The surface this binder covers on the General secretion pathway GspH domain-containing protein is a stretch of beta sheet and its neighboring loops. The strands carry a mix of arginines and acidic side chains, while one loop displays a tryptophan beside a leucine. The binder is a 66-residue miniprotein with three helices. All structures and binding outcomes here are computed predictions, with no measured affinities behind them.

Target sequence: MGGMQLRSSGKEIANQLRMVRAQAIARGEAQRFVIEPQQHRWQGADGKAGDVSARLQLAFEGAAQLATAPGQGVIEFHPDGGSSGGRIRLQQGSAEWRIDVGWLTGEIRSGPWRGEP

Starting binder: MTAEEFVEKILELIEEEGGDLSDERIKELIREAMEEEGLVFPGMSEEEIEEEVEEALERLKELMRQ

The predicted pose of the binder on its target:
């Protein structure tokens, strides 16, 4: 059912965020992760892109100033390891997978969520 | 904005108020700056915001000792 897609997509996105962060540190240059919730796709490290099942609802919350298009979510990682921060939510039915990126340290927290938003 | 740039902004605000501010006042300045920079979004709970503010305060104190 949808639980396996939710978990696998959430883990994939979290891993891509971690790779983008590592590249920002290794290259000494800002690097960006981009997600487009309405188009169910993302762009991560080294130009890698991926799709998310249309059955999942996606949402992004974060710094709107980085977006180059309406509805686009951008998380930028810096050479110091920090980030612009943000939250990616993947939902199917009552189940939600949540990915939080801390702005100060760039820490990526990923896992299932039950409860209030 | 980088963590160093953020800290510099907070230090300038502290100085503008005469320095020697309480942790509570510094946390207010941190939260206000986070809101201005788009680092607080509508989906964050008050508890989540406070956790981020406390983390930033700790980072500020660490950097002030360098």
């Amino acid at each position: 059912m949808g639980g396996m897609q939710l978990r696998s997509s959430g883990k994939e996105i979290a891993n891509q965020l971690r790779m983008v962060r590592a590249q920002a540190i290794a290259r000494g240059e800002a690097q960006r992760f981009v997600i487009e919730p309405q188009q169910h796709r993302w762009q991560g490290a080294d130009g890698k892109a991926g799709d998310v099942s249309a059955r999942l609802q996606l949402a992004f919350e974060g710094a709107a100033q980085l977006a180059t298009a309406p509805g686009q979510g951008v998380i930028e990682f810096h050479p110091d390891g920090g980030s612009s921060g943000g939250r990616i939510r993947l939902q199917q039915g009552s189940a939600e997978w949540r990915i939080d990126v801390g702005w100060l340290t760039g820490e990526i927290r990923s896992g299932p969520w039950r409860g209030e938003p | 904005m980088t963590a160093e740039e953020f800290v510099e902004k907070i230090l300038e605000l502290i100085e503008e108020e005469g320095g020697d501010l309480s942790d509570e006042r510094i946390k207010e300045l941190i939260r206000e700056a986070m809101e201005e920079e788009g680092l607080v979004f509508p989906g964050m709970s008050e508890e989540e915001i406070e956790e981020e503010v406390e983390e930033a305060l700790e980072r500020l104190k660490e950097l002030m000792r360098q």

Each candidate is made from, and compared with, the best design so far. Mutations are always in the binder.

## Candidate 1: A3->P

A3, at the start of helix 1, only grazes the target's D80 and L104. With proline there, predicted affinity falls. The complex has no reliable placement, so new contacts cannot be read. Proline lacks a backbone NH and restricts the chain, which may unsettle this end of the helix.

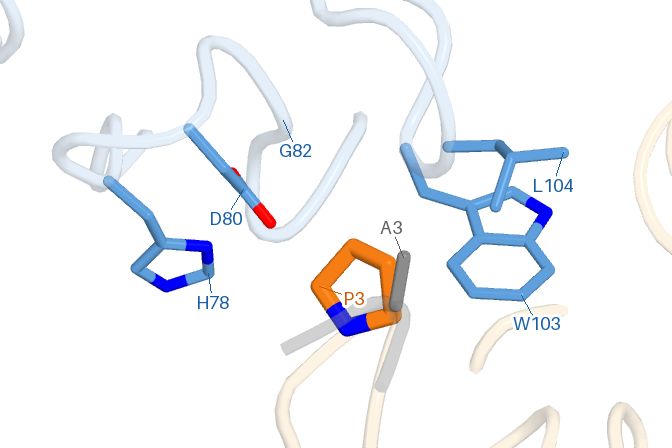
A3->P near the target's D80, W103 and L104, with the old side chain gray, the new one orange and target residues blue. The close-ups each come from a single predicted structure, whose polar contacts are dashed; the text counts only contacts that most of the models share.

## Candidate 2: M1->N

The binder's first residue just brushes the target's H78. Swapping it for asparagine leaves computed binding about level. N1 is equally peripheral, and although the binder's G43 loses a backbone hydrogen bond to the target's E61, the net effect is negligible. M1 stays.

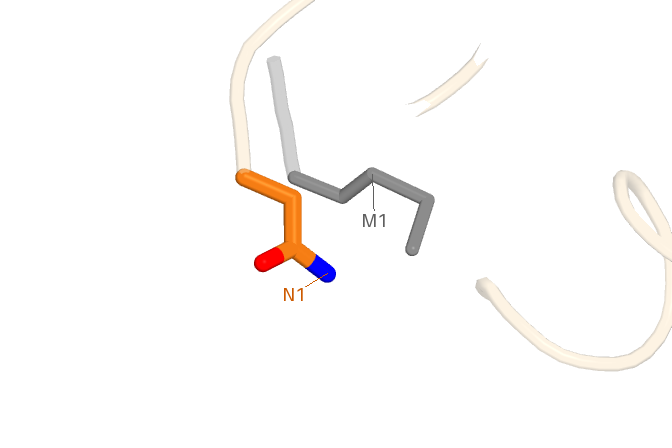
M1->N, with no target residue near enough to draw.

## Candidate 3: G43->S

G43, in the loop between helices 2 and 3, hydrogen bonds through its backbone to the target's E61 and R87. The serine version scores above the starting design and becomes the best design so far.

S43 keeps those backbone bonds and adds side-chain hydrogen bonds to the same residues. A small hydroxyl can both donate and accept, which probably suits a spot between an acid and an arginine. Elsewhere, the binder's A3 settles against L104 and its E52 forms a salt bridge with R109.

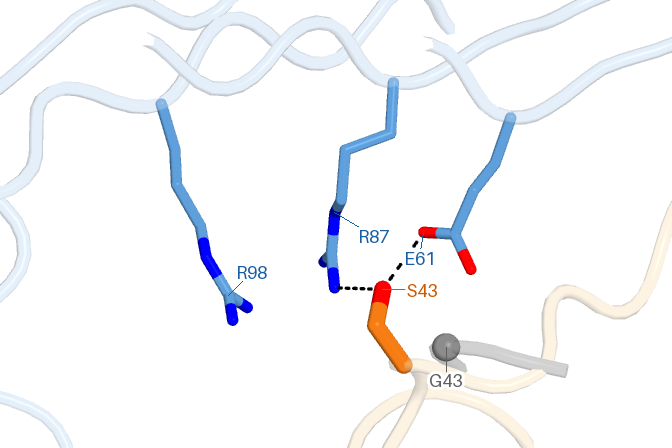
G43->S with the target's E61, R87 and R98.

## Candidate 4: M34->E + E51->H + L60->V

M34, in helix 2, rests against the target's W103, while E51 and L60 in helix 3 make no lasting contact with the target. Together the mutations are predicted to improve binding, and all three are carried forward.

E34 still lies against W103 and now hydrogen bonds to it, as a carboxylate can with an indole NH. H51 and V60 stay off the interface. The backbones of the binder's A3 and E4 gain hydrogen bonds to the target's D80, while the E52 salt bridge and the contacts of F41 with G62 and R59 with L104 disappear. The bond to W103 is a plausible contributor, but this candidate cannot separate the three mutations.

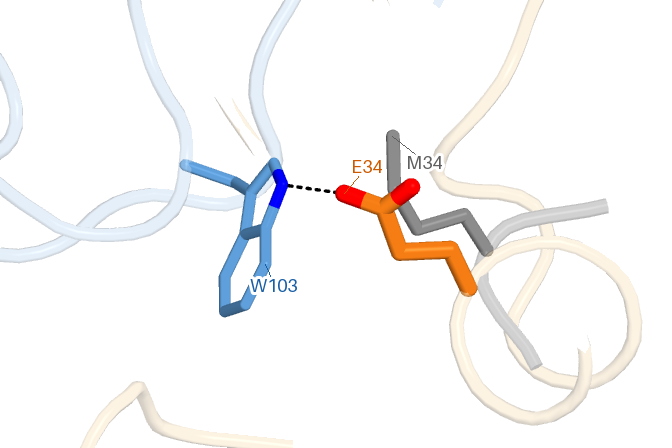
M34->E beside the target's W103.

## Candidate 5: A3->P

Proline is tried again, now that A3 hydrogen bonds through its backbone to the target's D80 and leans on L104. This time predicted affinity falls sharply. Again the binder has no dependable position. Proline cannot donate a backbone hydrogen bond, so it may cost more now that there is one to lose.

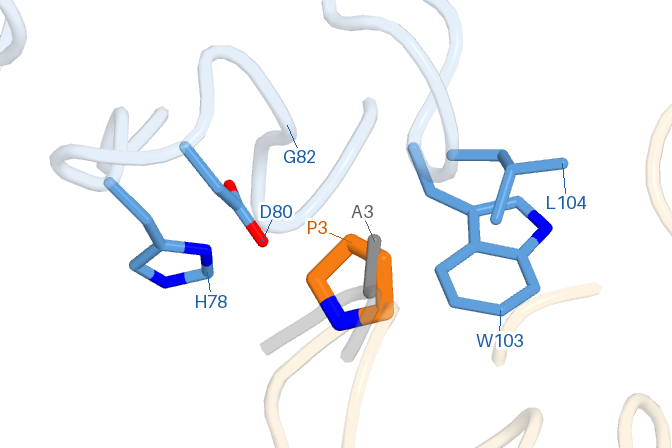
A3->P with the target's H78, D80, G82, W103 and L104.

## Candidate 6: R59->F

R59, in helix 3, has only glancing contact with the target's L104 and T105. The phenylalanine variant is expected to be a weaker binder. F59 does sit against L104, so the contacts do not explain the loss. An added hydrophobic contact is no guarantee of a gain.

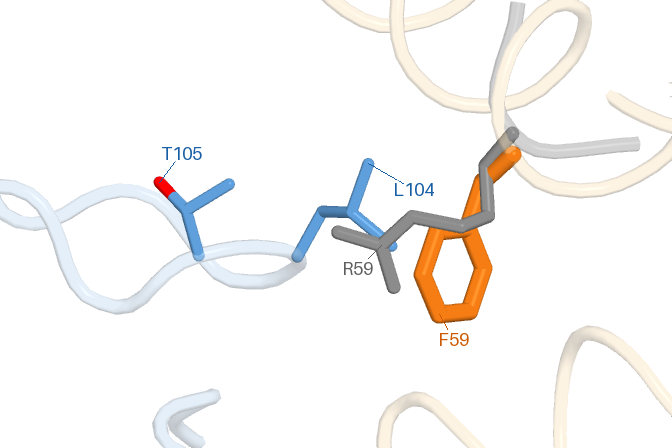
R59->F near the target's L104 and T105.

## Candidate 7: F41->L

The binder's loop residue F41 lies over the target's E61, G86 and R87. With leucine in its place, computed binding goes up, making this the best design so far. L41 covers the same residues, so no new partner accounts for the gain. A smaller, more flexible side chain may simply fit this patch more comfortably than a rigid ring.

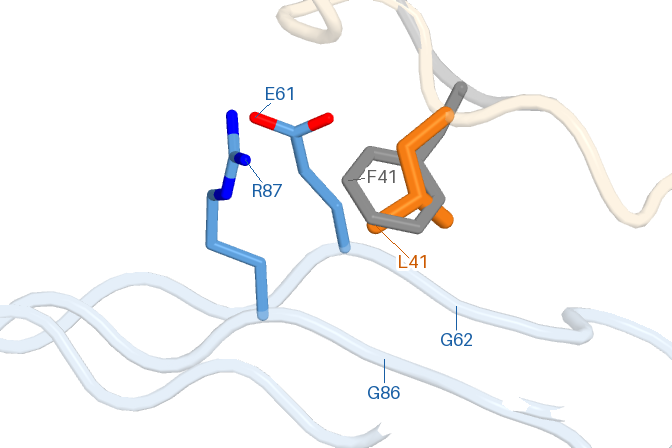
F41->L over the target's E61, G62, G86 and R87.

## Candidate 8: F6->L

F6, in helix 1, is one of several binder side chains surrounding the target's W103. Leucine here makes no appreciable difference to predicted affinity, and F6 is kept. L6 still meets W103. The binder's A3 gains contact with W103 and R59 with L104, while E52 loses its hydrogen bond to W103. An aromatic ring appears optional at position 6.

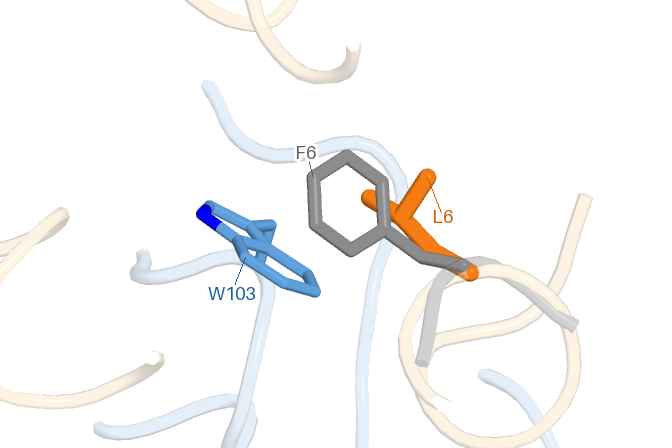
F6->L against the target's W103.

## Candidate 9: F6->H

The same phenylalanine beside W103 now becomes histidine. This candidate scores far below the best design so far. H6 still touches W103, and A3 and R59 gain the same contacts as with leucine, so the difference probably lies in polarity. Phenylalanine and leucine are both greasy, whereas histidine's ring nitrogens are costly to shield from water without partners.

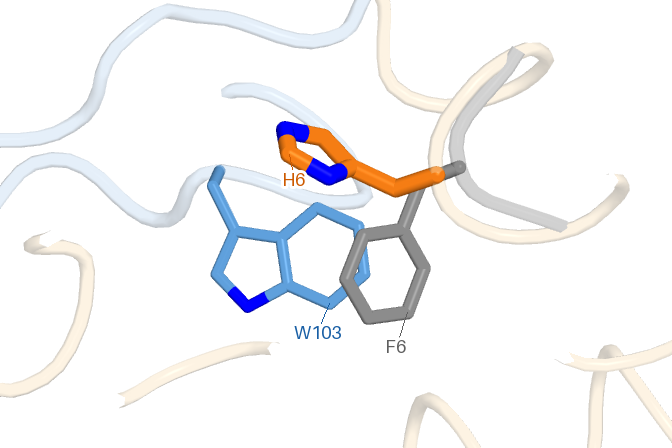
F6->H against the target's W103.

## Candidate 10: A3->G

A3 offers its backbone to the target's D80 and its methyl group to L104. Removing that methyl is predicted to impair binding severely. G3 keeps the hydrogen bond but loses the contact with L104, and glycine also tends to loosen helices. Alanine seems to supply what glycine and proline each partly lack: a side chain together with a free backbone NH.

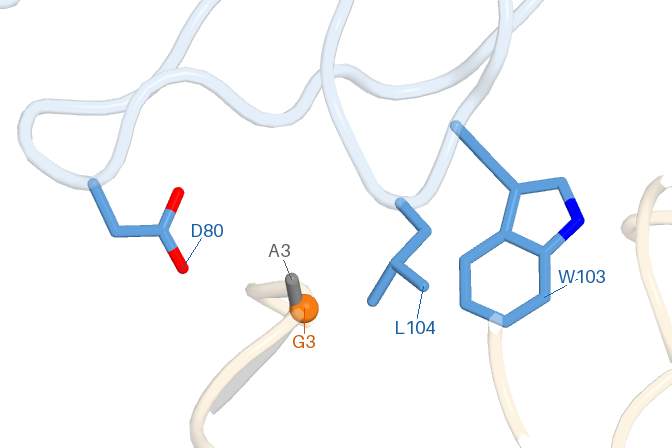
A3->G with the target's D80, W103 and L104.

## Candidate 11: E34->V

E34 both lies against the target's W103 and hydrogen bonds to it. Computed binding goes down steeply with valine. V34 retains the contact but cannot make the hydrogen bond, and the binder's E48 loses a salt bridge with the target's R98. This suggests that the polar tip of E34 matters, though valine's poor fit in helices may add to the cost.

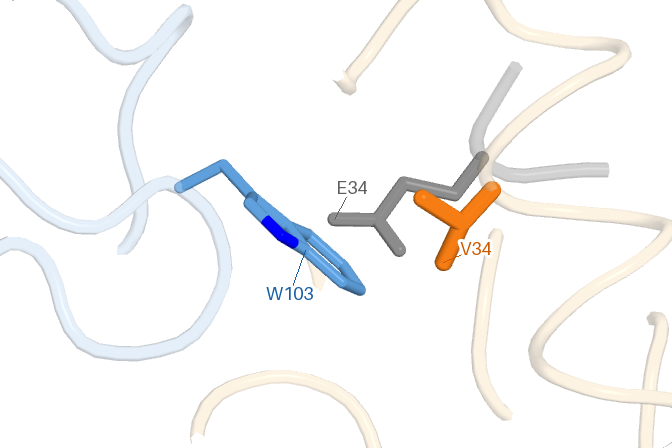
E34->V beside the target's W103.

## Candidate 12: E4->T

E4 hydrogen bonds through its backbone to the target's D80, but its side chain also presses against that residue, putting negative charges side by side. Predicted affinity rises with threonine, and the mutation joins the best design so far.

T4 keeps the backbone bond and adds a hydrogen bond from its hydroxyl to D80. The likely benefit is that a repulsive neighbor has become a partner.

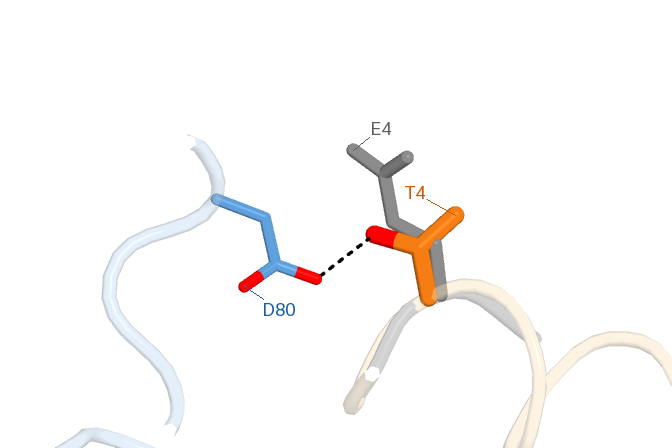
E4->T next to the target's D80.

## Candidate 13: S43->L + E52->Q + E55->Q

S43 by now hydrogen bonds to the target's E61, R87 and R89. In helix 3, E52 hydrogen bonds to W103, and E55 sits near the target's similarly charged E107. The triple mutant is expected to be a much weaker binder.

No trustworthy complex emerges. Replacing a hydroxyl with a bulky hydrocarbon among charged residues is a reasonable suspect, but the glutamines could also be responsible.

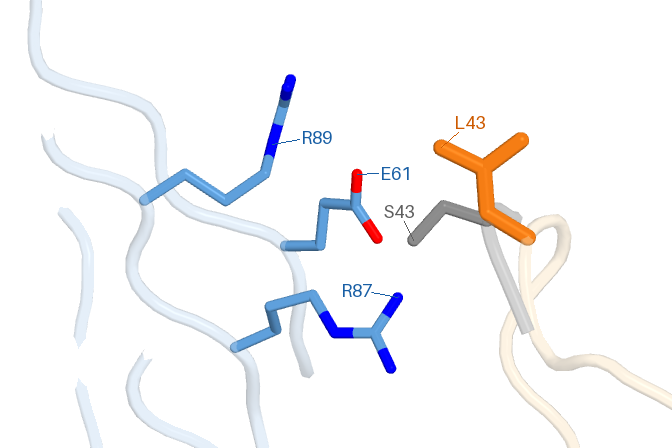
S43->L with the target's E61, R87 and R89.

## Candidate 14: E48->Y

E48, in helix 3, forms salt bridges with the target's R87 and R98, with the acidic D100 close by. Tyrosine brings a large drop in predicted affinity.

The binder shifts, and Y48 hydrogen bonds to the backbone of the target's V101 instead. L41 loses contact with R87, and S43 loses its backbone bond to E61 and its bond to R89. The negative charge probably helps hold this whole region in place.

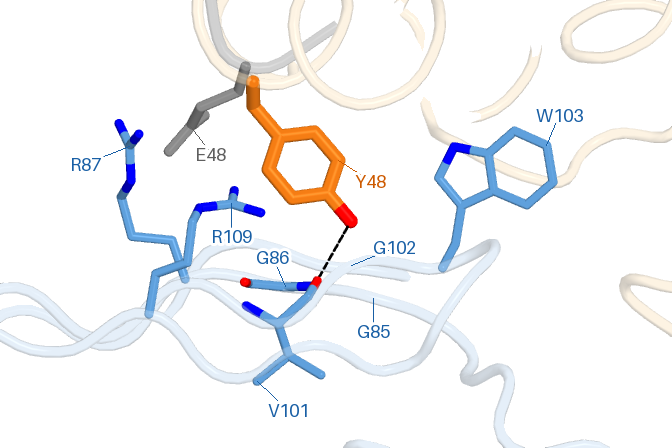
E48->Y, with the old binder laid onto the new pose, near the target's R87, V101, W103 and R109.

## Candidate 15: T4->N + L39->Y + S43->A

T4 hydrogen bonds to the target's D80, the loop residue L39 nestles against W103, and S43 bonds to E61, R87 and R89. Changing all three is predicted to impair binding badly. The binder's placement is too uncertain to interpret. Alanine lacks the serine hydroxyl and tyrosine might crowd W103, but no single mutation can be blamed.

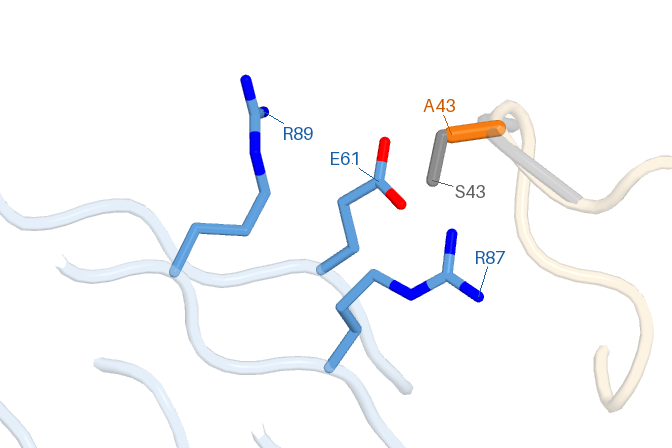
S43->A with the target's E61, R87 and R89.

## Candidate 16: T2->A + E34->I + L41->F

T2 rests against the target's H78, E34 touches and hydrogen bonds to W103, and L41 covers E61, G86 and R87. The combination scores well below the best design so far, a large loss.

Each new side chain keeps its neighbors, but the hydrogen bond from position 34 is gone, as are the links from S43 to R89 and E48 to R98. The result agrees with candidates 7 and 11, though the share of each mutation is unknown.

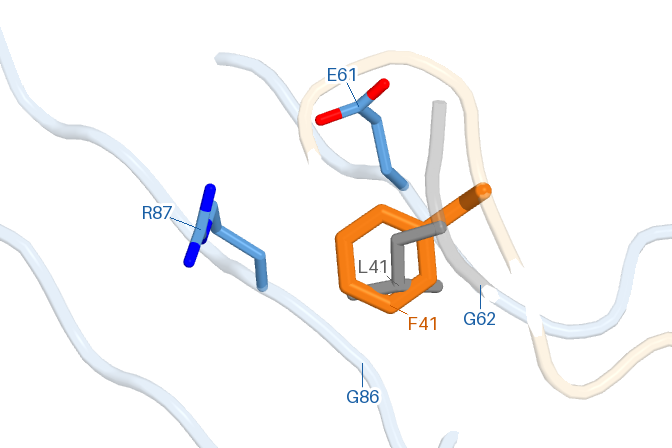
L41->F over the target's E61, G62, G86 and R87.

## Candidate 17: E34->F

Here an aromatic ring replaces the glutamate that hydrogen bonds to the target's W103. Computed binding goes down by a wide margin. F34 contacts W103 without the hydrogen bond, and S43 loses its bond to R89. New contacts from A3 to W103 and R59 to L104 do not compensate. Since both valine and phenylalanine fare poorly, the missing carboxylate is a likelier explanation than size.

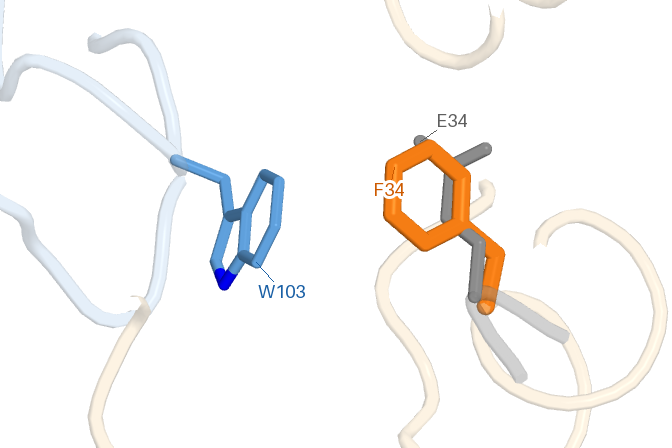
E34->F beside the target's W103.

## Candidate 18: E48->K

This mutation reverses the charge that pairs with the target's R87 and R98 and sits near D100. Predicted affinity falls dramatically. K48 lies against D100, but the salt bridges vanish, along with the bond from S43 to R89. As with tyrosine, losing the acid seems decisive: the arginines apparently matter more here than the aspartate.

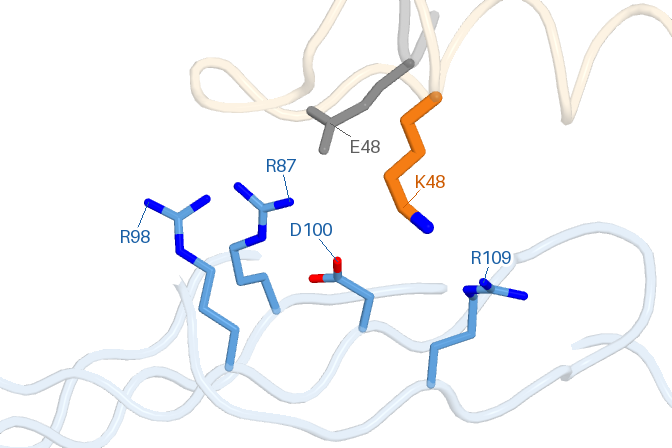
E48->K among the target's R87, R98, D100 and R109.

## Candidate 19: T2->H

T2, just before helix 1, sits against the target's H78. Histidine here is expected to give a far weaker binder. H2 still touches H78, so the contacts leave the result unexplained. Threonine often caps the start of a helix, and losing that cap could disturb the residues that meet D80.

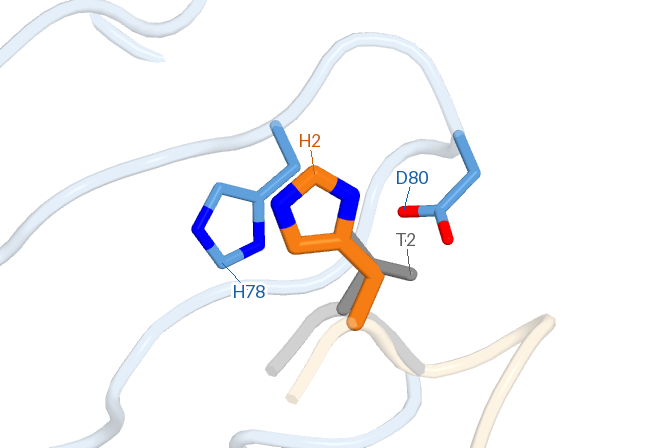
T2->H near the target's H78 and D80.

## What the predictions favor

The best design overall is candidate 12, which carries E4->T + M34->E + F41->L + G43->S + E51->H + L60->V. It scores far above the starting design, and its interface is predicted with confidence.

Final binder: MTATEFVEKILELIEEEGGDLSDERIKELIREAEEEEGLVLPSMSEEEIEHEVEEALERVKELMRQ

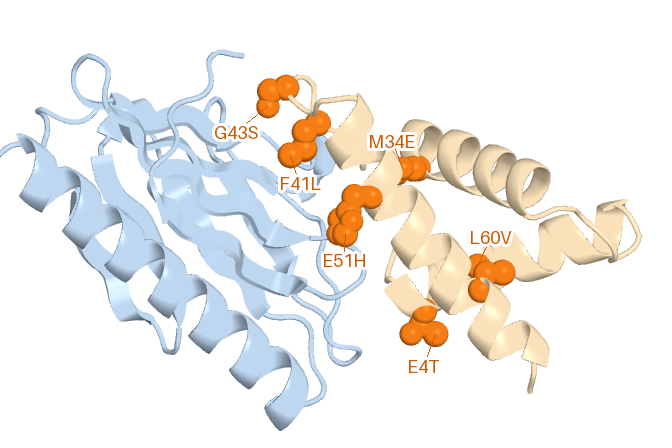
The whole final complex, with the target pale blue, the binder pale orange and side chains that differ from the start as orange spheres.

Around the target's W103, the predictions favor a mostly hydrophobic cradle with polar partners for the indole. The binder's F6, L39 and A56 line it, while E34 and E52 supply hydrogen bonds. Position 6 accepts phenylalanine or leucine, and position 34 does best with glutamate.

On the target's charged strands, they favor leucine over phenylalanine at binder position 41, a serine hydroxyl at 43 to engage E61, R87 and R89, and an acid at 48 to pair with R87 and R98. Near the target's H78, D80 and L104, they favor threonine at 2, alanine at 3 and a neutral hydroxyl at 4.

The substitutions to avoid, by these predictions, are histidine at 2 or 6, proline or glycine at 3, an acid facing D80 at 4, a purely hydrophobic side chain at 34, tyrosine or lysine at 48, and phenylalanine at 59.